Target, an anti-sigma factor antagonist from Streptosporangiales: MIPAFDVQRWNNGPCVIVRAAGELDMAVAPRLRAEVDRALETPGHPCLVMDLTEVPFCDSVGLGILVGALTRIRDTHGRLILVVGPGMITHLLTITNLNRHFETCGSLREALDAAA

Starting binder, a 94-residue minibinder: SDEEKEKIKEEILRILREFEKLVEEQGNDGGLDLVEFLIERLENEDFSKEQLNKLRILARVFKKFMENNGETVEYQFEVLLAAEKKKKKKKKKK

Folding the sequences together gives this model.
């Protein structure tokens, strides 16, 4: 059986896309962090797109990965776009005021259009 | 009121400092990034009273999550949100 949590990384124009699926918790967080690190080290792609539409829940560790990515992108004058739908992640972002700090889109296509 | 908001902020900061200690003890870099970011936002940005009440609950859930090694966080969060709705219904009745 395929593992419950999955993460993929690929390039599309000016963007590196990191897409996660499944519950983002402490056990799987290192896998996502590794892909984010690799994406941030990729030259020639100033935009990181994190597609979380298939992540129904994340915990404090998951939110920390997002904050870490934001901090590192700001250091390089890059751009970070989160792809999130209605749900727990959007709710958590609102409660914490993190929604004021992240650029968000409802779909990957919208994010890629915004980055063009 | 501003006084009520400041009291809630102080309670949240206390909880977040306790959470920070747990995260540091476990060597959890992601959790440390989060807690430092939240403390800075709380000190430098405006929050509504409703946001502060929910953030207080969330901070308690995060702390309990680290105390329980990351188990049952989603359930605990949903239970806390349901309890807030129950408290609001009691106030309206009285």
């Amino acid at each position: 059986m395929i593992p419950a949590f999955d993460v993929q990384r690929w390039n599309n124009g000016p963007c590196v896309i990191v897409r996660a699926a499944g519950e983002l918790d402490m056990a799987v967080a290192p896998r996502l962090r590794a892909e984010v690190d690799r994406a941030l080290e990729t030259p020639g792609h100033p935009c990181l797109v994190m597609d979380l539409t298939e992540v129904p829940f994340c915990d404090s560790v998951g939110l920390g990965i997002l904050v870490g990515a934001l901090t590192r992108i700001r250091d390089t004058h890059g751009r970070l776009i989160l792809v999130v739908g209605p749900g727990m992640i959007t709710h958590l972002l609102t409660i914490t005021n993190l929604n004021r700090h992240f650029e968000t889109c409802g779909s990957l296509r919208e994010a890629l259009d915004a980055a063009a | 009121s501003d006084e009520e908001k400041e009291k809630i902020k102080e309670e949240i900061l206390r909880i977040l400092r306790e959470f920070e200690k747990l995260v540091e003890e476990q060597g959890n870099d992601g959790g440390l990034d989060l807690v430092e970011f939240l403390i800075e936002r709380l000190e430098n940005e405006d929050f509504s009273k409703e946001q502060l009440n929910k953030l207080r609950i969330l901070a308690r859930v995060f702390k309990k999550f680290m105390e329980n090694n990351g188990e049952t966080v989603e359930y605990q969060f949903e239970v806390l949100l349901a309890a807030e709705k129950k408290k609001k219904k009691k106030k309206k009745k009285k």

The site is a largely helical surface of the target, including Ser60, Leu63, Val67, Leu92, Ile95, Leu98 and His101, with Met26, Asp59 and Asn97 in adjoining loops. The binder meets it with helices 2, 3 and 4 and the loop after helix 2. All structures and outcomes here reflect how a structure prediction model sees the interface, and none is an experimental measurement. Each design edits the template, the best binder so far, and is compared with it. Residues belong to the binder unless assigned to the target.

## Design 1: position 41

The edit p.Arg41Ile replaces a helix 2 arginine that lies against target His101. Predicted affinity increases sharply, and this design becomes the template. Ile41 reaches target Leu98 as well as His101, Leu38 also meets that leucine, and Glu45 gains a salt bridge to target Arg100. A compact hydrophobic side chain probably suits this patch better than a long, positively charged one.

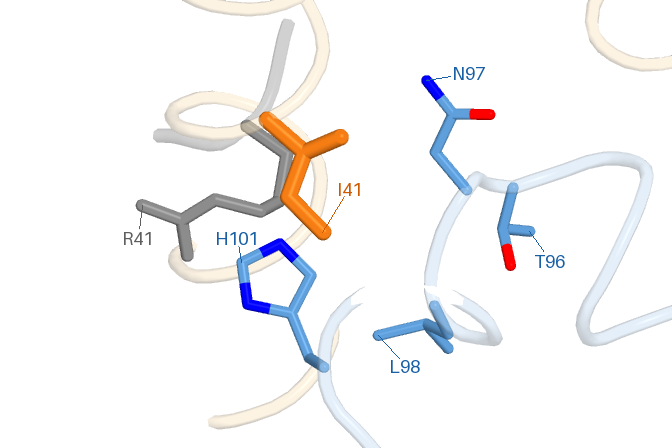
p.Arg41Ile beside target Leu98 and His101, with the old side chain gray, the new one orange and target residues blue. Dashes in these pictures mark polar contacts in a single prediction; the text counts only contacts that most of the models share.

## Design 2: positions 19 and 84

Here p.Phe19Leu in helix 1 accompanies p.Glu84Gln in helix 4. Phe19 only grazes target Ser60, and Glu84 has no stable partner on the target. The design ranks lower and is set aside. Neither new residue engages the target, while Leu55 and Val73 lose contacts. The cause may be an indirect shift in the binder's helices.

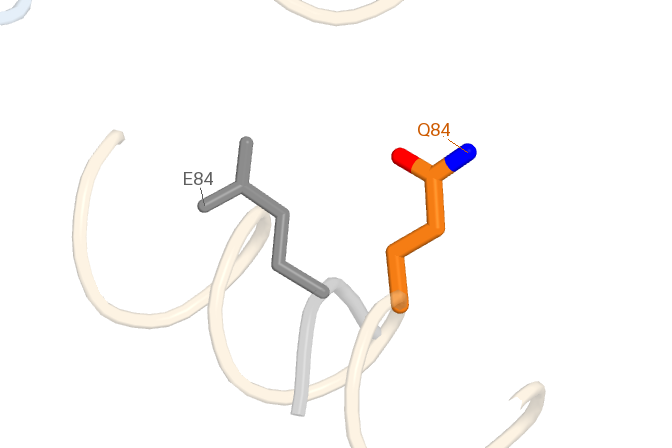
p.Glu84Gln in superposed binders, with no target residue close enough to draw.

## Design 3: positions 34, 46 and 77

The edits are p.Leu34Ala, p.Asp46Glu and p.Phe77Lys. Leu34 rests on target Ser60 and Leu63, the Asp46 backbone hydrogen-bonds to target Asn97, and Phe77 contacts target Phe57, Met88 and Leu92. The calculation disfavors the combination, so the template stays. Glu46 keeps the backbone bond and Lys77 forms a salt bridge with target Glu23, but Ala34 only brushes the surface. Lost packing at position 34 is a plausible cause, though it is not isolated.

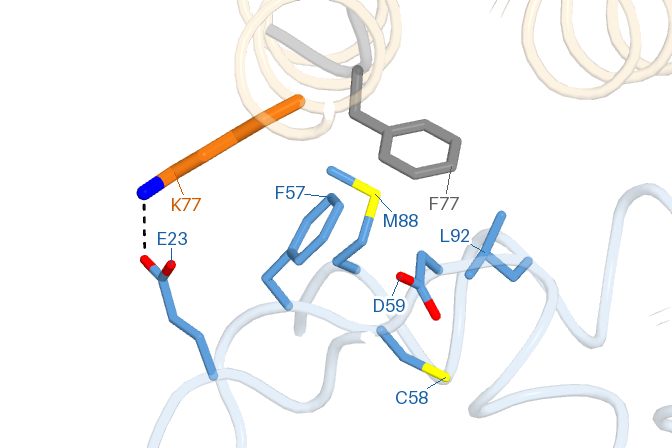
p.Phe77Lys with target Glu23, Phe57, Met88 and Leu92.

## Design 4: positions 53, 62 and 82

This design combines p.Asn53Lys, p.Phe62Glu and p.Ala82Lys. Of the old residues, only Phe62 in helix 3 engages the target, at Ser60 and Leu63. Predicted affinity is essentially unchanged, and the edits are not kept. Glu62 gives up target Leu63 but hydrogen-bonds to target Ser60, which may offset the lost packing. Neither lysine finds a partner.

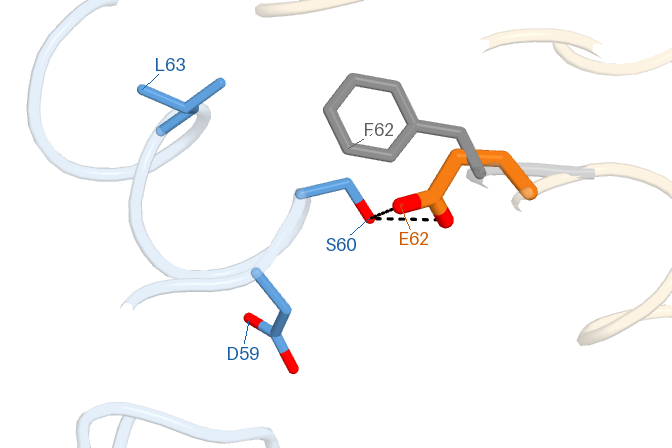
p.Phe62Glu with target Asp59, Ser60 and Leu63.

## Design 5: positions 41, 46 and 58

The edits p.Ile41Glu, p.Asp46Gly and p.Leu58Ile alter residues that contact target Leu98 and His101, Asn97, and Leu92, respectively. The design ranks far lower and is dropped. Glu41 hydrogen-bonds to target His101 but leaves Leu98, Gly46 disengages, and Ile58 moves to target Ile95. Glu45 also loses its hydrogen bonds. A charge at position 41 and a more flexible loop could both contribute.

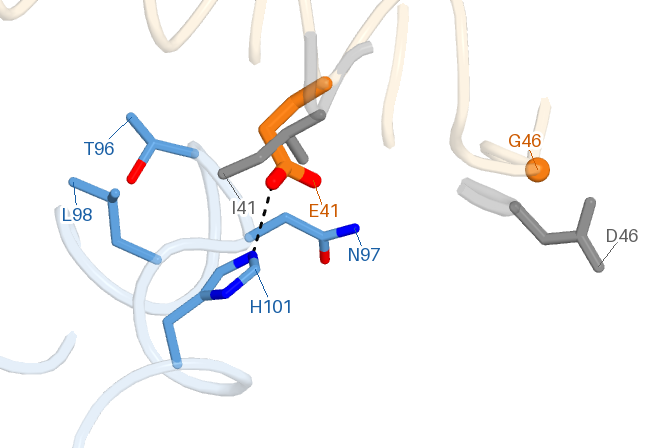
p.Ile41Glu and p.Asp46Gly with target Thr96, Asn97, Leu98 and His101.

## Design 6: positions 55, 70 and 74

Next come p.Leu55Ile, p.Gly70Ser and p.Glu74Asp. Leu55 sits against target Ile95 and Thr96, loop residue Gly70 skims target Met26, and Glu74 touches target Phe57 near the like-charged Glu23. Predicted affinity decreases steeply, and the template stands. The model cannot place this binder reliably, so contacts offer no explanation. Branching near the helix backbone or loss of a flexible glycine might disturb the fold.

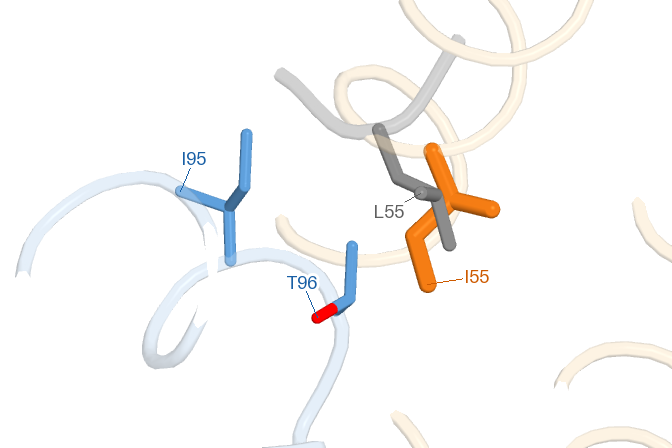
p.Leu55Ile with target Ile95 and Thr96.

## Design 7: positions 29, 30 and 42

Helix 2 receives p.Asp29Glu, p.Gly30Ala and p.Leu42Val. Gly30 lightly touches target Arg33 and Gly64, while Asp29 and Leu42 make no lasting target contact. The calculation favors this design, and all three edits pass into the template. Ala30 fits against target Val61 and Gly64, Glu29 just reaches target Arg33, and Val42 stays off the interface. The added methyl group may fill the space over the target glycine and steady the helix, although no edit can be credited alone.

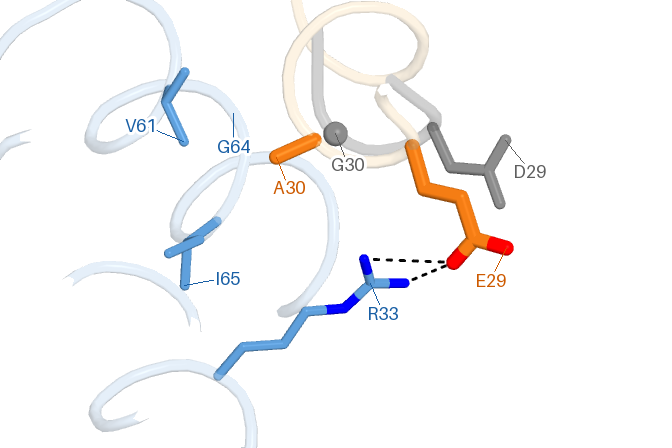
p.Gly30Ala and p.Asp29Glu with target Arg33, Val61, Gly64 and Ile65.

## Design 8: position 45

The single edit p.Glu45Asp shortens a loop residue that hydrogen-bonds to target Asn97 and His101. Predicted affinity decreases, so glutamate is retained. Asp45 makes the same bonds, but Phe37, Leu38 and Ile41 lose contact with target Leu70, Leu98 and Asn97, respectively. The shorter side chain probably keeps its bonds at the expense of helix 2 packing.

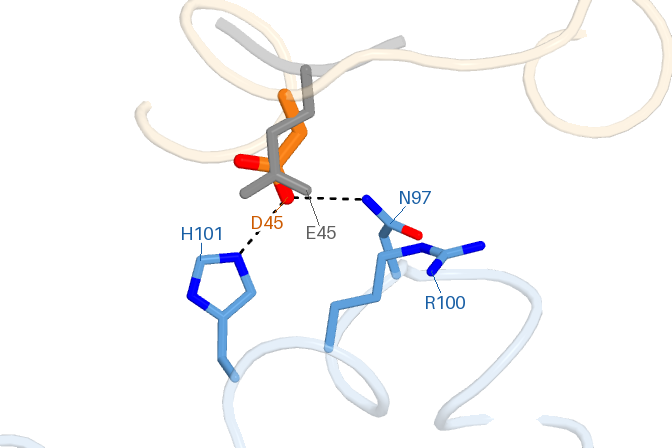
p.Glu45Asp with target Asn97, Arg100 and His101.

## Design 9: positions 46 and 62

This design pairs p.Asp46Ser with p.Phe62Trp. Asp46 bonds through its backbone to target Asn97, and Phe62 covers target Ser60 and Leu63. It ranks higher and becomes the template. The Ser46 backbone now bonds to target Arg100 as well as Asn97, and Trp62 keeps the partners of phenylalanine. A better-seated loop, a broader ring or both could account for the gain.

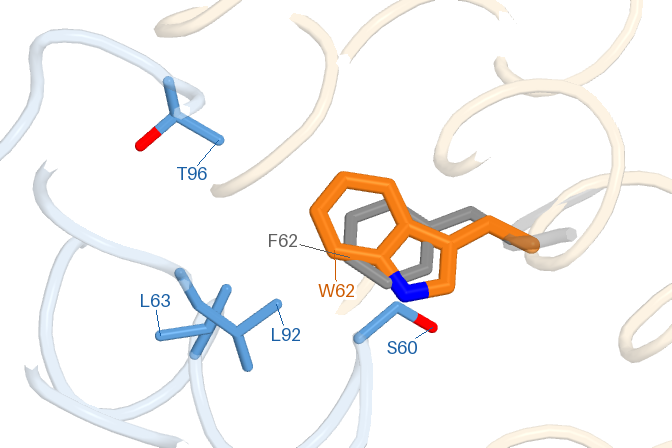
p.Phe62Trp with target Ser60, Leu63, Leu92 and Thr96.

## Design 10: positions 77 and 81

Helix 4 takes p.Phe77Lys and p.Leu81Lys. In this template Phe77 touches only target Met88, and Leu81 has no regular target contact. Predicted affinity increases, and both edits are carried forward. Neither lysine engages the target, so contacts do not explain the gain; charged residues may simply suit an exposed face. The result also suggests that p.Phe77Lys was not the main liability in design 3, although the template differs.

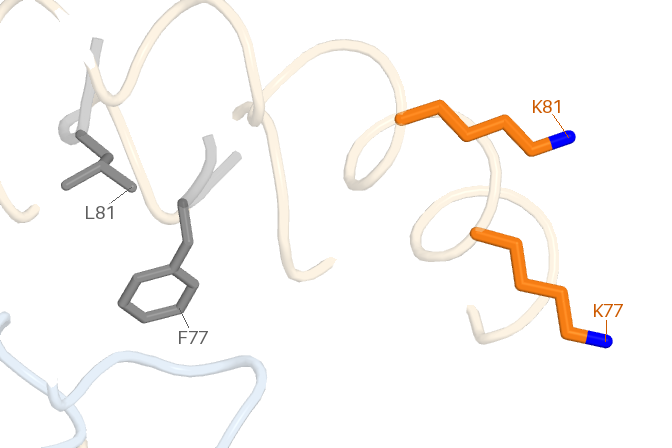
p.Phe77Lys and p.Leu81Lys in superposed binders, with no target residue in range.

## Design 11: positions 45 and 84

Here p.Glu45Asp returns with p.Glu84Tyr. Glu45 hydrogen-bonds to target Asn97 and His101 and forms a salt bridge with target Arg100, while Glu84 is unengaged. The pair is disfavored by the calculation and discarded. Tyr84 reaches target His91, but Asp45 lacks the salt bridge, and Leu38 and Phe47 lose packing. As in design 8, aspartate appears too short.

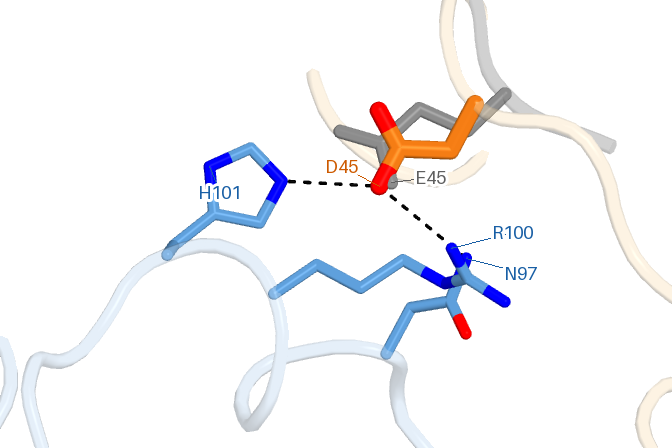
p.Glu45Asp alongside target Asn97, Arg100 and His101.

## Design 12: positions 28 and 88

The edit p.Asn28Gln changes a loop residue that grazes target Val61, and p.Lys88Ile changes a helix 4 residue without a target partner. The design ranks level with the template, which is retained. Gln28 lies more fully against target Val61, and Ile88 stays unengaged. This peripheral contact seems to add little.

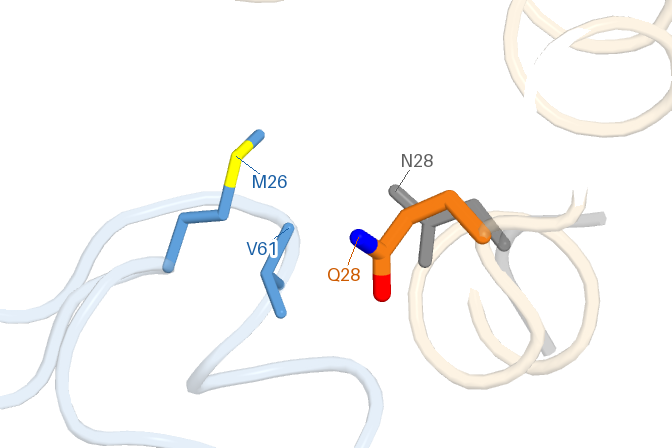
p.Asn28Gln with target Met26 and Val61.

## Design 13: position 73

The edit p.Val73Leu enlarges a helix 4 residue that no longer holds a target contact. Predicted affinity hardly moves, and valine stays. Leu73 also finds no partner, which probably explains the indifference.

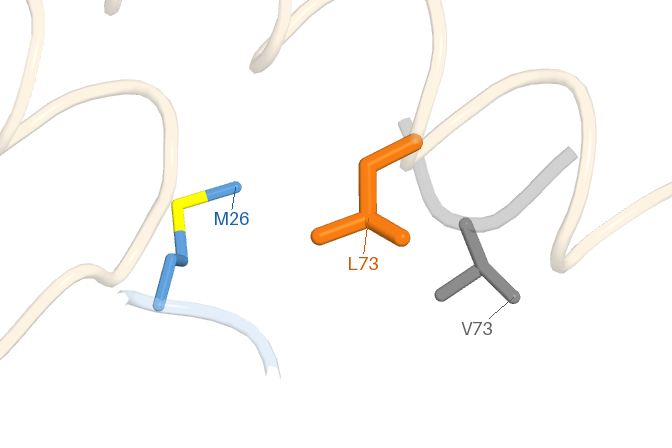
p.Val73Leu in superposed binders, near target Met26.

## Design 14: positions 36, 73 and 91

This design joins p.Glu36Lys in helix 2 to p.Val73Leu and p.Lys91Phe in helix 4, all at residues lacking stable target contacts. The calculation neither favors nor disfavors it, and the template is unchanged. The replacements remain off the interface, where even a charge reversal appears tolerated.

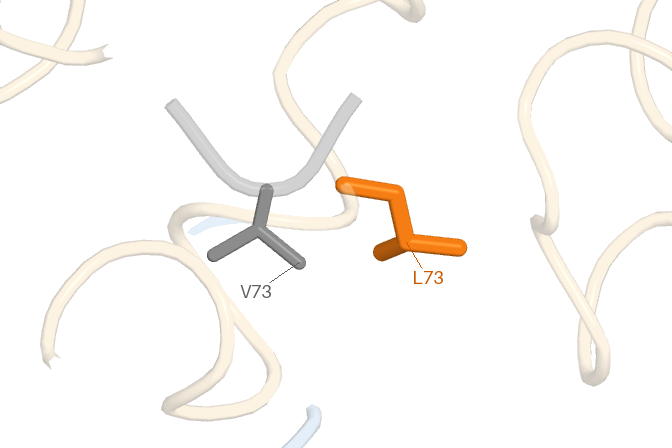
p.Val73Leu in superposed binders, with no target residue near enough to show.

## Design 15: position 57

In helix 3, p.Ile57Glu replaces a residue with no persistent target contact. The design ranks about the same and is not adopted. Glu57 is likewise unengaged, so its charge probably has little bearing on the interface.

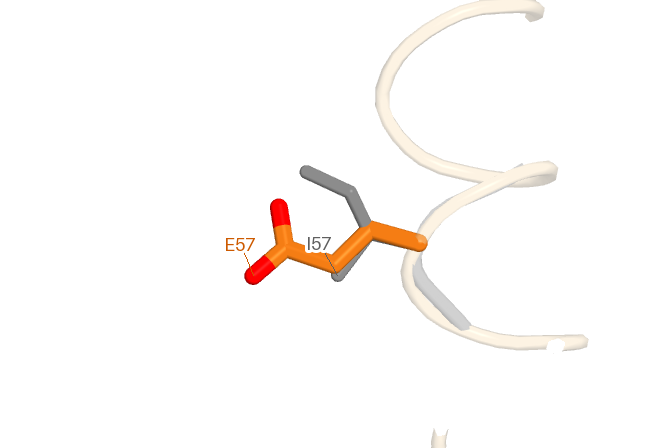
p.Ile57Glu, with no target residue within drawing distance.

## Design 16: position 88

The edit p.Lys88Ile now appears alone, again replacing an unengaged lysine. Predicted affinity holds steady, and the template remains. Ile88 gains no partner, though Glu29 settles against target Arg33. As design 12 suggests, this position seems to matter little.

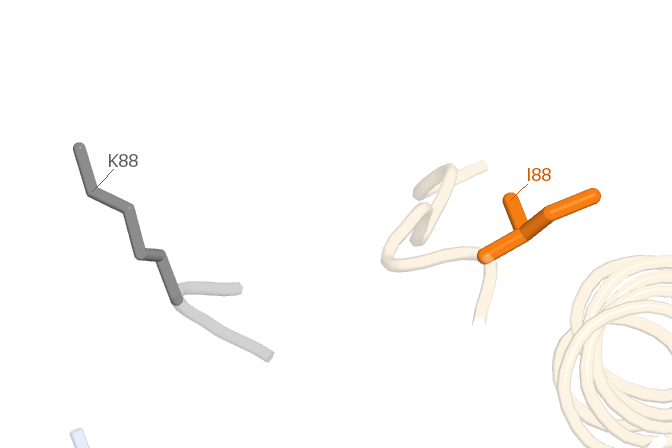
p.Lys88Ile in superposed binders, with no target residue close by.

## Design 17: positions 34, 45 and 58

The edits are p.Leu34Lys, p.Glu45Lys and p.Leu58Gln. Leu34 contacts target Ser60 and Leu63, Glu45 binds target Asn97, Arg100 and His101, and Leu58 rests on target Leu92. The calculation strongly disfavors the design, and it is dropped. No dependable binding arrangement emerges. Polar residues at two hydrophobic contacts and a positive charge facing target Arg100 are all plausible causes.

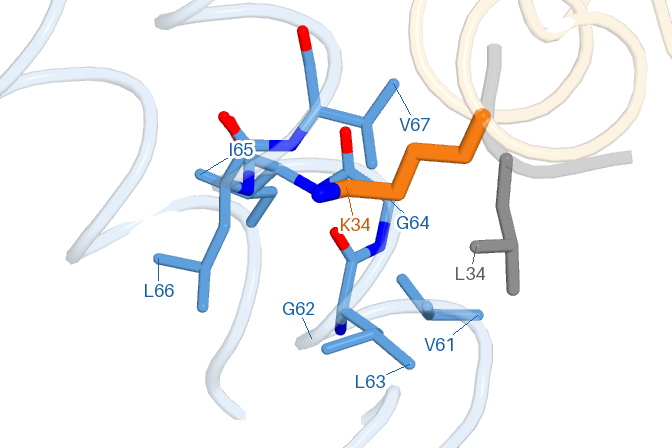
p.Leu34Lys, overlaid on the template's pose, with target Val61 through Val67.

## Design 18: positions 28 and 55

This design combines p.Asn28Gln with p.Leu55Phe. Asn28 brushes target Val61, and Leu55 lies on target Ile95. Its rank is comparable to that of the template, which stays. Gln28 again meets target Val61, while Phe55 spans target Ile95 and Thr96. Position 55 apparently has room for a ring but gains little from it.

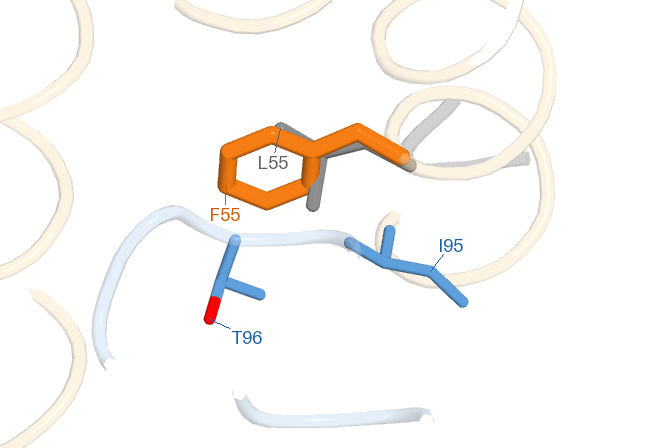
p.Leu55Phe with target Ile95 and Thr96.

## Design 19: positions 51 and 62

Helix 3 receives p.Gln51Trp and p.Trp62Leu. Gln51 hydrogen-bonds to target Asn97 and the backbone of target Thr94, and Trp62 covers target Ser60 and Leu63. Predicted affinity decreases sharply, and neither edit is kept. The binder's placement becomes too uncertain to assign contacts. Because design 4 tolerates loss of the ring at position 62, replacing Gln51 with a bulky residue is the likelier cause, though this is not tested alone.

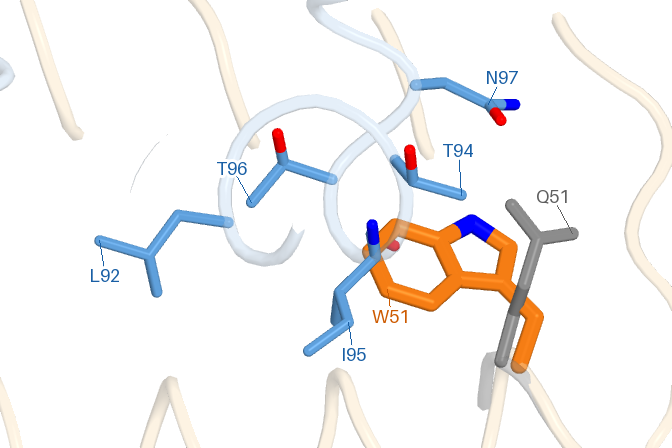
p.Gln51Trp, overlaid on the template's pose, with target Leu92, Thr94, Ile95, Thr96 and Asn97.

## What the target wants

The best binder is design 10, which ranks far higher than the start and has a confidently predicted interface. It carries p.Asp29Glu, p.Gly30Ala, p.Arg41Ile, p.Leu42Val, p.Asp46Ser, p.Phe62Trp, p.Phe77Lys and p.Leu81Lys.

Final sequence: SDEEKEKIKEEILRILREFEKLVEEQGNEAGLDLVEFLIEIVENESFSKEQLNKLRILARVWKKFMENNGETVEYQKEVLKAAEKKKKKKKKKK

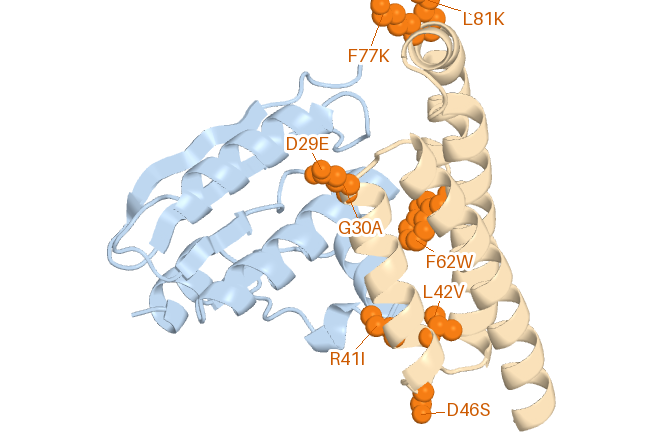
The final complex, with the target pale blue, the binder pale orange and side chains that differ from the start as orange spheres.

The predictions favor a hydrophobic face on helix 2. Leu34 meets target Leu63, Phe37 spans target Val67, Leu70 and Leu98, and Leu38 and Ile41 converge on that same Leu98. Isoleucine in place of arginine at position 41 is the only gain traced to a single edit. Further along this face, the favored design puts a small Ala30 over target Gly64 and Glu29 in a salt bridge with target Arg33.

Around target Asn97, the predictions favor polar groups with the right reach: Glu45, which also engages target Arg100 and His101, the backbone of Ser46, and Gln51. Helix 3 adds hydrophobic cover, with Leu55 on target Ile95, Leu58 on target Leu92, Trp62 on target Ser60 and Leu63, and Phe65 and Met66 on target Met26. Positions 77 and 81 can be lysines, and edits at 28, 36, 57, 73, 88 and 91 make little predicted difference.

The clearest things to avoid are arginine at position 41 and aspartate at 45. On the weaker evidence of combined edits, the predictions also disfavor glutamate at 41, alanine or lysine at 34, lysine at 45, glycine at 46, tryptophan at 51 and glutamine at 58.